# Mutations in a nanobody designed against an RNase H type-1 domain-containing protein

The target was an RNase H type-1 domain-containing protein from Pinctada imbricata.

Target sequence, possibly a single domain: MQALTGSLAFICKALPAGRAFCRRFYDSLSSASKPFHRIRITRELKEDIEIWLTFLENYNGSTPFPDPLWVPNNALCLASDSAGSFGCGVIFKNLWAYMSWPEEWSSDIRRDLTYLELVPVALAIHIWGESLQSSKIVMQVDNLAVVHILNNKTSKSPRVMSLLRPLLQNLLQFNIQLHCMHVPGYTNVIADAISRFQWDTFRQVAPHADFYPCQIPSQFWPSLSLL

Starting nanobody, numbered sequentially along the chain: QVQLQESGGGLVQAGGSLKLSCTASGLTFSRTPMGWFRQIARKKREFVASIDFTGYFTNYLDSVKGRFIISRDDAKNTLYLQMNSLKPEDTAVYYCAAQRYGAPSNDAENYHYWGQGTQVTVSS

Modelled complex:
């Protein structure tokens, strides 16, 4: 296991999105206190291995990657926000979408602001990923933890990883370069209004936006399955 | 346990009107997006109308726009469908449906809870 994760970590320097699929290997190593300890291959670890196999089968040596010096002068800009008691929103030009949080979500999930603010990022890629194919996009969020997670493509949180893995798989499949930029919360007024369902405020701050939101594809909902 | 019960169906002459109701229990109705679907014999369920949980966003099947009005009364936990200018092709079993998560949708796969249906028959 350690040699495999070392080889995958080396490959992840060329393919930074691969870090999301190495997380279960690293977690397995941290639970094994000694080198002779057997590591059980869980269903989740097997799933990560299968994703790596699929990715390597399709790798052609020219997959676009985030460039640390990447400049968004031709980038498409999106903004998202989440509100713990309400839901989330995302906007892209005149197009927008929202959702409310599931009624059955526990208070633990509703207080996990990092997870909640990642949801609308994943939503945007599900709705617009095909139309954003082979483009550079900038996602504006007001949560620094989400910025670090999306730009580093990994998290120690299993809940965050359950959403991040499908998101990164979609970004690879659509050939999208995503950069996440922090904005101060008071400047993220359109996404904030959507996330709180403040429709009158939304119309005032974004008069150019379509009257109706985009519909959410049914393929998105499995990404929110926890455990 | 979530339960949806439709009522208000029946037989009506073409050009007439009916108002369907759907009472909901086992969910927080004021946070629940709702929709109406219909099924004509031997065909898939067809979207008719949807309303978001705020009541602000409604959507309609093109063939019913201007004739049907979806509405909700959160105080009574009740969804309505006012059906005017009914045509024989509107004859179907009408289903009330609710989403687990919250945005308007025309796609039946996004609706997680369903009623048993109420028959609407429009005679010529």
């Amino acid at each position: 296991m350690q040699a495999l994760t070392g080889s995958l970590a080396f490959i992840c320097k060329a393919l930074p999105a691969g870090r999301a699929f190495c997380r279960r290997f690293y977690d397995s190593l941290s639970s094994a206190s000694k080198p002779f300890h057997r590591i059980r291959i869980t269903r989740e670890l097997k799933e990560d291995i299968e994703i790596w196999l699929t990715f390597l089968e399709n790798y052609n040596g020219s997959t676009p990657f985030p460039d640390p010096l990447w400049v968004p002068n031709n980038a498409l800009c999106l903004a998202s926000d989440s509100a713990g008691s309400f839901g989330c929103g995302v906007i892209f030009k005149n197009l927008w979408a929202y959702m409310s949080w599931p009624e059955e979500w526990s208070s633990d999930i509703r207080r996990d602001l990092t997870y909640l603010e990642l949801v609308p990022v994943a939503l945007a890629i599900h709705i617009w990923g095909e139309s954003l194919q082979s483009s550079k996009i900038v996602m504006q969020v007001d949560n620094l933890a989400v910025v670090h997670i999306l730009n580093n493509k990994t998290s120690k949180s299993p809940r965050v990883m359950s959403l991040l893995r499908p998101l990164l798989q979609n970004l690879l499949q659509f050939n999208i370069q995503l950069h996440c930029m922090h904005v101060p919360g008071y400047t993220n007024v359109i996404a904030d209004a959507i996330s709180r369902f403040q429709w009158d405020t939304f119309r005032q701050v974004a008069p150019h936006a379509d009257f109706y939101p985009c519909q959410i594809p049914s393929q998105f909902w499995p990404s929110l399955s926890l455990l | 346990q979530v339960q949806l019960q439709e009522s208000g169906g029946g037989l009506v002459q073409a050009g007439g009107s009916l108002k369907l109701s759907c009472t909901a229990s086992g969910l927080t109705f004021s946070r629940t997006p709702m929709g109406w679907f219909r099924q004509i014999a031997r065909k898939k369920r067809e979207f008719v109308a949807s309303i978001d949980f705020t009541g602000y966003f409604t959507n309609y099947l093109d063939s019913v726009k201007g004739r049907f009005i979806i509405s909700r009364d959160d105080a009574k936990n009740t969804l309505y469908l006012q059906m005017n200018s009914l045509k024989p092709e509107d004859t179907a079993v009408y289903y009330c449906a609710a989403q687990r998560y919250g945005a308007p949708s025309n796609d039946a796969e996004n609706y997680h809870y369903w009623g048993q249906g109420t028959q609407v028959t429009v005679s010529s």

Nothing was assayed: all structures and effects on binding were predicted by a model.

## N59D

The N59D variant was predicted to bind about as tightly as its parent, the starting design. In CDR2, N59 had only grazed target Q215, and aspartate found no lasting partner. Small gains elsewhere, including a hydrogen bond from the binder's T58 backbone to target Y212, brought no net advantage, and the mutation was not kept.

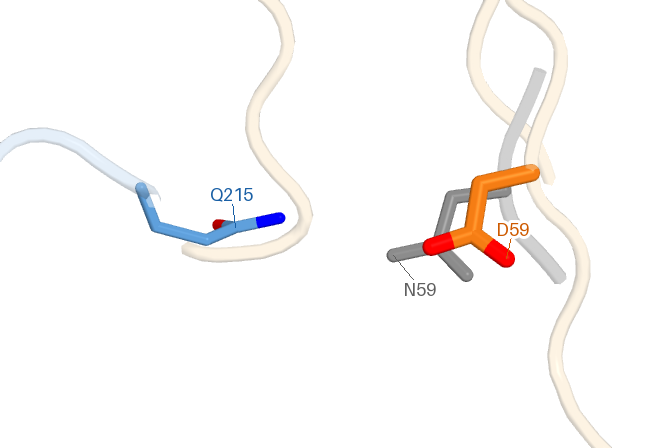
N59D beside target Q215, with the old side chain in gray, the new one in orange and the target in blue. Here and below, any dashes link polar atoms that lie close in one sampled model; the discussion ignores those that don't recur across predictions.

## P104F

With P104F, the nanobody was a stronger predicted binder than the parent. The CDR3 proline had merely brushed target Y98 and Q215, whereas phenylalanine lay against target Y98, Y212 and P213. Its larger ring probably covered aromatic and proline surfaces that had been largely out of reach. This variant became the parent.

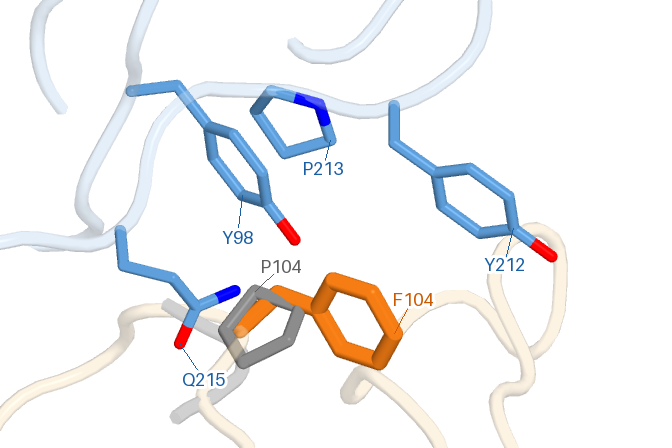
P104F with target Y98, Y212, P213 and Q215.

## F57W and Y101S

With F57W and Y101S, the modelled association seemed to deteriorate. Tryptophan in CDR2 kept the partners of F57: target W96, Y98, W199, F211, Y212 and P213. In CDR3, serine still touched target P102 but lost the tyrosine's contacts with target W221 and L224. Reduced hydrophobic packing was a plausible cause, although neither mutation was tested alone. Both were discarded.

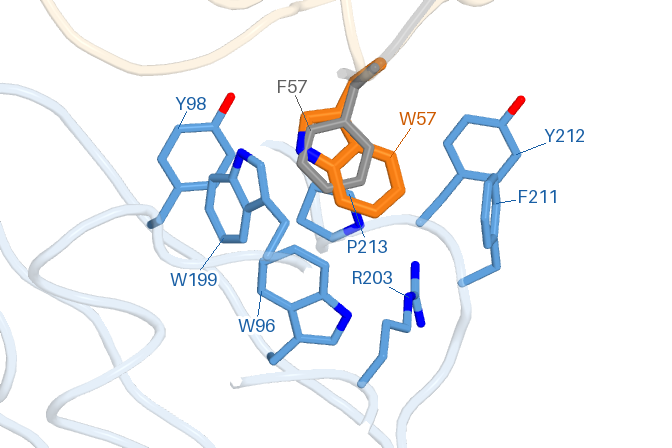
F57W with target W96, Y98, W199, F211, Y212 and P213.

## Y101P

With Y101P, predicted affinity fell sharply, and the parent stood. Proline rested against target S100, W101 and P102, giving up target W221 and L224. The binder's neighbouring G102 also lost its backbone hydrogen bonding to target S100. Proline restricts backbone geometry, so it may have distorted the loop as well as removing an aromatic ring.

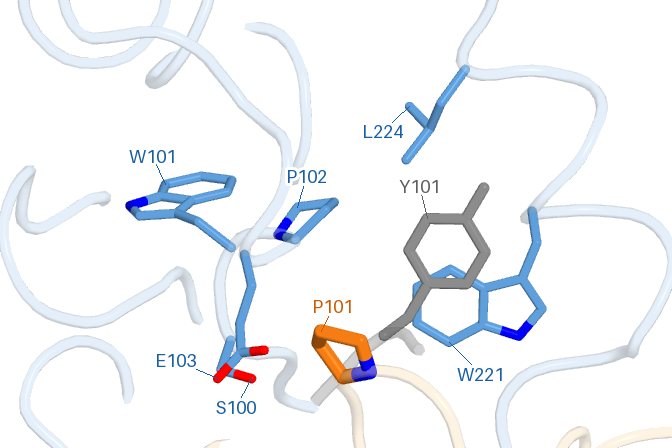
Y101P with target S100, W101, P102, W221 and L224.

## G102T

The G102T variant was predicted to bind more loosely than the parent and was dropped. In CDR3, the glycine backbone had hydrogen-bonded to S100, in a strand of the target. Threonine made its own hydrogen bonds to that residue, but binder F57 and F104 lost contact with target Y98. Making room for a side chain may have shifted the surrounding interface.

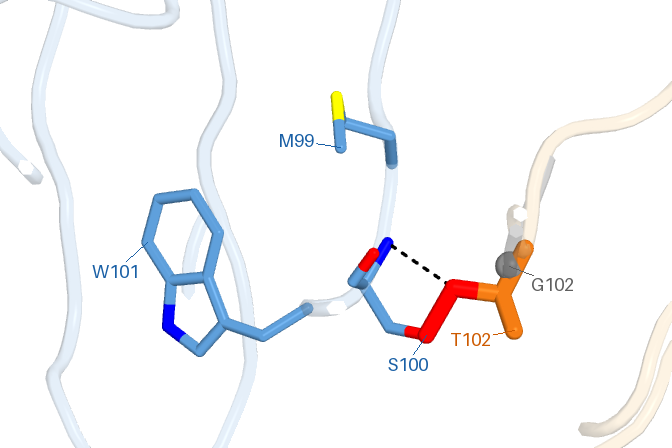
G102T with target M99, S100 and W101.

## G102L

G102L gave a weaker predicted binder than the parent and was set aside. Leucine hardly reached target S100, and the glycine's hydrogen bonds disappeared. Binder F53 also came away from target S100, and binder F57 from target Y98, suggesting that added bulk hindered a close approach to the strand.

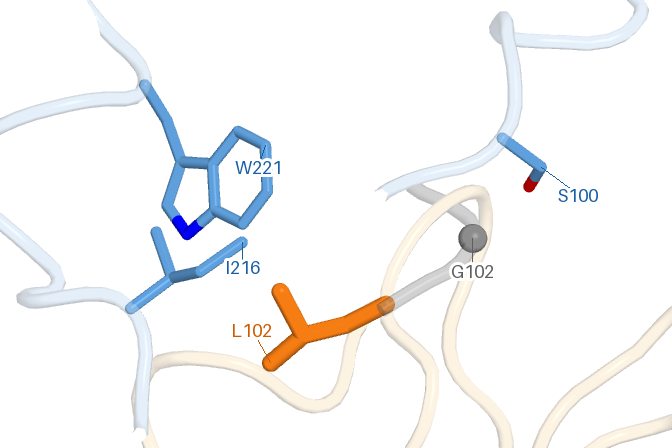
G102L with target S100, I216 and W221.

## Y101V and E109Y

Combining Y101V with E109Y appeared to weaken the modelled association. Valine retained target P102 and W221 but fell short of L224. Binder E109, also in CDR3, had hydrogen-bonded to S218 in a target helix, whereas tyrosine made no stable contact. Either loss could have mattered, and the parent was retained.

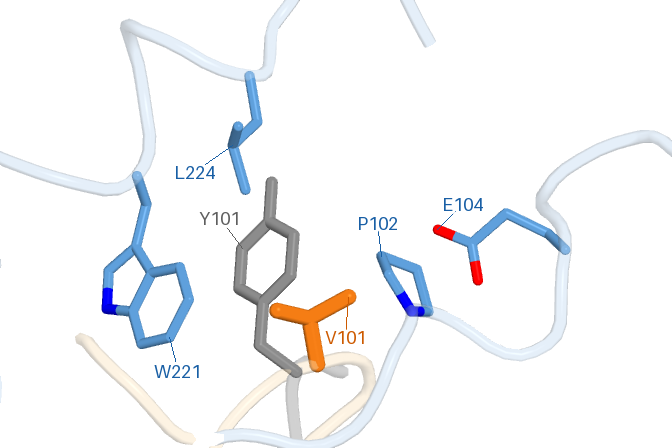
Y101V with target P102, E104, W221 and L224.

## Y56S and G102E

With Y56S and G102E, computed affinity fell. In CDR2, Y56 had leaned on target W199 and F211, while serine only skimmed W199. Glutamate exchanged the glycine's bonds to target S100 for packing and a hydrogen bond with target W221. The new contacts apparently failed to make up for the losses, and neither mutation was kept.

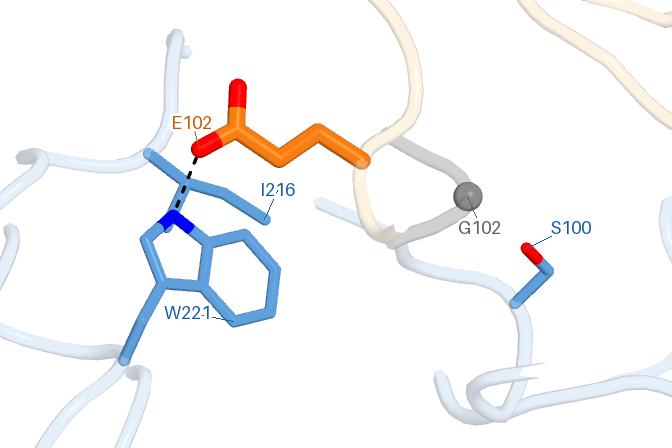
G102E with target S100, I216 and W221.

## R100G and N110S

The variant carrying R100G and N110S was expected to bind less tightly than the parent and was discarded. Glycine removed the arginine's salt bridge to target E104. Serine, shorter than asparagine, lost the hydrogen bonds to target W221 and the backbone of target I216. Both mutations stripped polar contacts from CDR3, but their separate costs remained unknown.

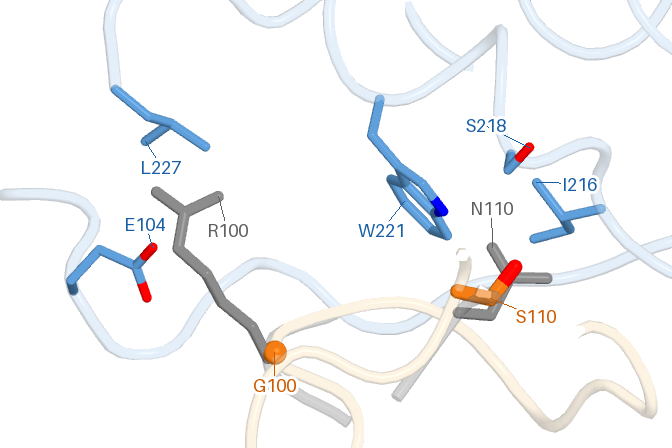
R100G and N110S with target E104, I216, S218 and W221.

## G102F and N110F

Together, G102F and N110F made a far weaker predicted binder than the parent. Binder F102 touched target Y98 and binder F110 touched target S218, but the original residues' hydrogen bonds to target S100, I216 and W221 were gone. Bulky nonpolar rings seemed poor substitutes for those directional contacts, and the pair was rejected.

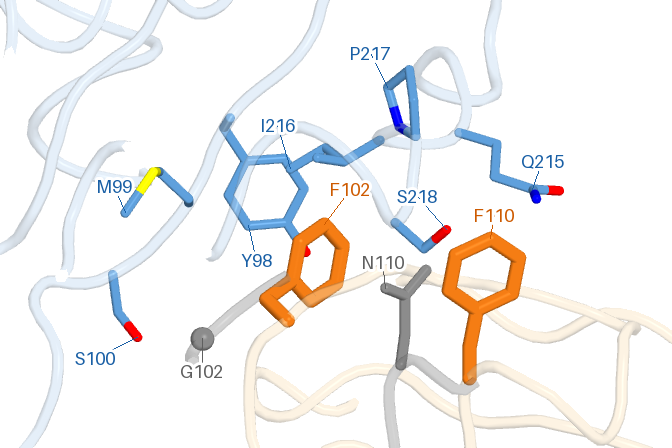
G102F and N110F with target Y98, S100, I216 and S218.

## R31S and F57I

With R31S and F57I, the modelled association deteriorated greatly, leaving the parent in place. In CDR1, serine removed a positive charge near target R110, but also a hydrogen bond to the backbone of target S85. Isoleucine kept some of the packing of F57 but lost target W199 and F211, and binder Y56 also parted from F211. This aromatic patch may need a broad ring, although the effect of R31S could not be separated.

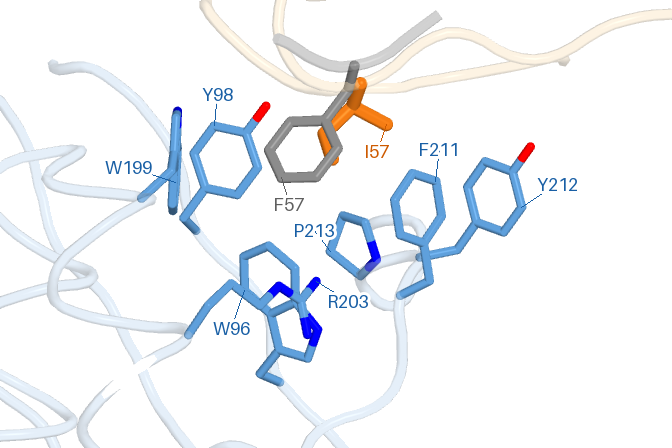
F57I with target W96, Y98, W199, F211, Y212 and P213.

## T32Y and N106D

With T32Y and N106D, predicted affinity rose. In CDR1, T32 had lacked a stable partner, whereas the longer tyrosine lay against target E103 and hydrogen-bonded to it. In CDR3, aspartate preserved the backbone hydrogen bond to target Q215 and added packing and side-chain hydrogen bonding, as suits a carboxylate beside an amide. Either mutation or both could have helped, and both joined P104F in the new parent.

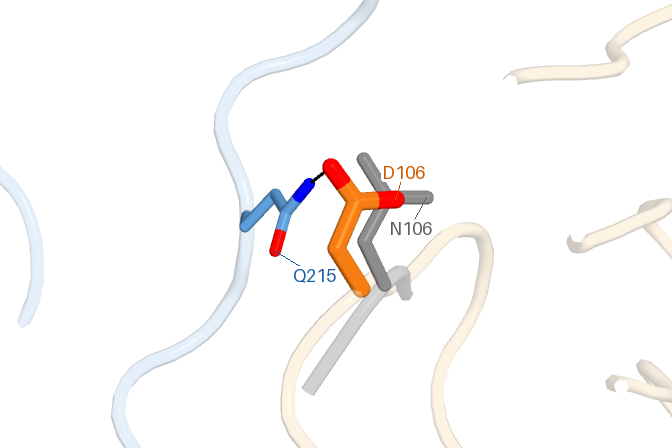
N106D with target Q215.

## G102Y

The G102Y variant was predicted to bind more loosely than its parent and was not adopted. Tyrosine reached target Y98, M99 and I216, but the backbone bond to target S100 vanished, as did that from binder D106 to target Q215. Extra packing apparently did not compensate for disturbing the loop's fit.

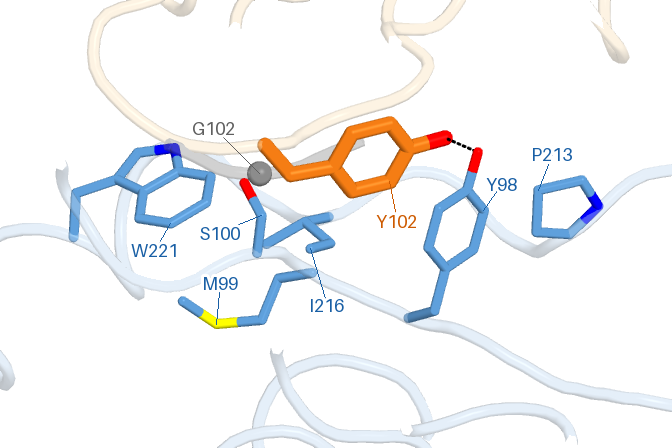
G102Y with target Y98, M99, S100 and I216.

## Y56R

Y56R gave a binder comparable to the parent in predicted strength. Arginine stayed against target W199 and traded the tyrosine's contact with target F211 for a salt bridge to target D200. Binder G102 meanwhile lost its backbone bond to target S100. Gains and losses may have cancelled, and the parent kept its tyrosine.

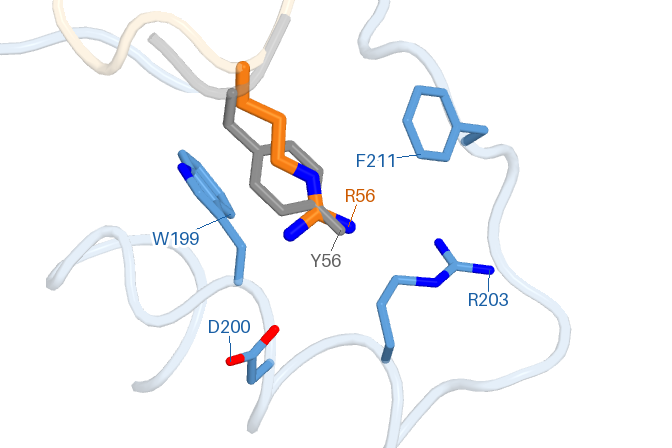
Y56R with target W199, D200, R203 and F211.

## Y32D

With Y32D, the modelled association seemed to weaken, so tyrosine stayed. Aspartate lost the packing and hydrogen bond to target E103, and its charge was probably unwelcome near target E103 and E104. This supported a role for binder Y32 without establishing its share of the earlier gain.

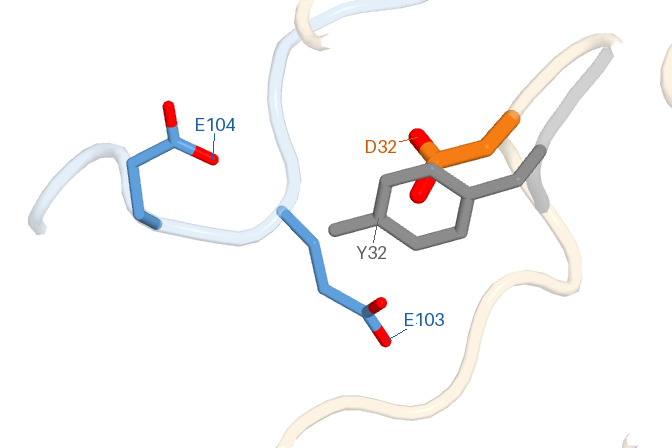
Y32D with target E103 and E104.

## G102M

With G102M, computed affinity dropped steeply, and glycine was retained. Methionine made no persistent target contact, and the backbone bond to target S100 was lost. The result again suggested little room for a side chain, although the contacts did not explain the size of the drop.

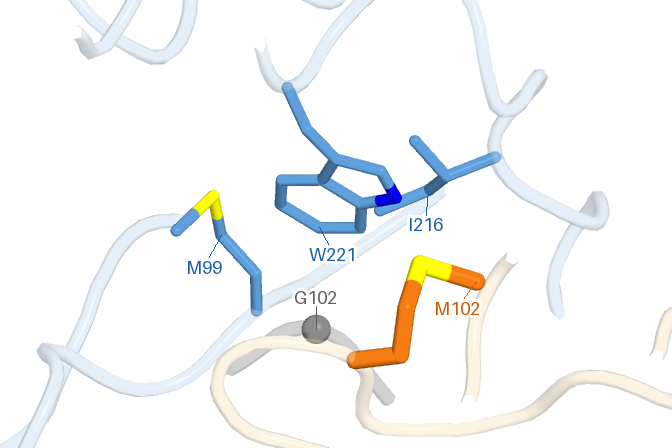
G102M with target M99, I216 and W221.

## P33S and A108I

The variant with P33S and A108I was predicted to bind more tightly than the parent, and both mutations were kept. Neither position, in CDR1 and CDR3 respectively, made lasting contact with the target before or after. Binder T54 gained packing against target F197, so an indirect effect on loop shape was possible, but the contacts offered no clear explanation.

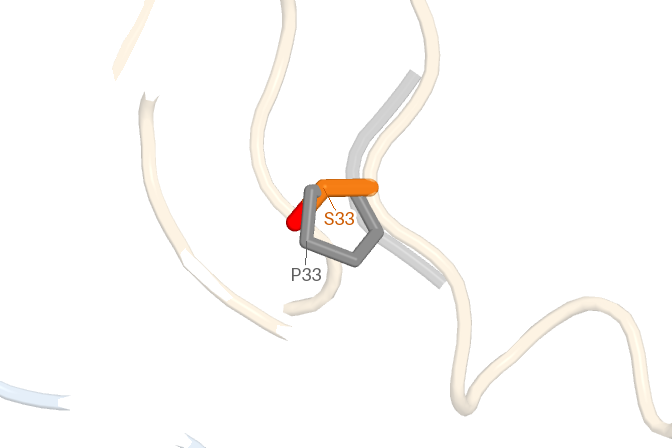
P33S, with no target residue near enough to be drawn.

## The resulting design and the target's preferences

The best design combined T32Y, P33S, P104F, N106D and A108I. It was predicted to bind far better than the starting nanobody, with a confidently modelled interface.

Final sequence: QVQLQESGGGLVQAGGSLKLSCTASGLTFSRYSMGWFRQIARKKREFVASIDFTGYFTNYLDSVKGRFIISRDDAKNTLYLQMNSLKPEDTAVYYCAAQRYGAFSDDIENYHYWGQGTQVTVSS

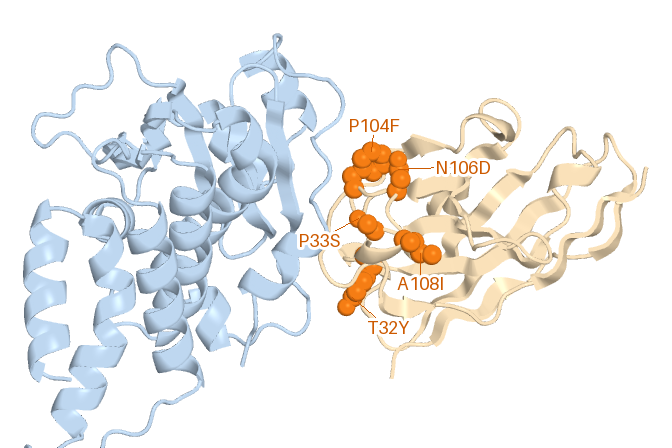
The whole final complex, with the target in pale blue, the binder in pale orange and side chains that differ from the start as orange spheres.

The predictions favored aromatic rings at binder positions 57 and 104, against the target patch around Y98, Y212 and P213. P104F was the only improvement traced to a single mutation. They also favored tyrosine at binder position 101, spanning target P102, W221 and L224, and glycine at 102, with its backbone against target S100. Binder position 56 accepted either tyrosine or arginine beside target W199.

Around this core, the favored design placed polar partners: binder Y32 with target E103, binder R100 with target E104, binder D106 with target Q215, and binder N110 with target I216 and W221. Most evidence for these came from paired mutations, as did the support for binder S33 and I108.

The clearest thing to avoid was a side chain at binder position 102, since every variant carrying one had weaker predicted binding, even when it added contacts. The predictions also disfavored proline at binder position 101 and aspartate at 32 and, less certainly, smaller nonaromatic residues at 57 and 101.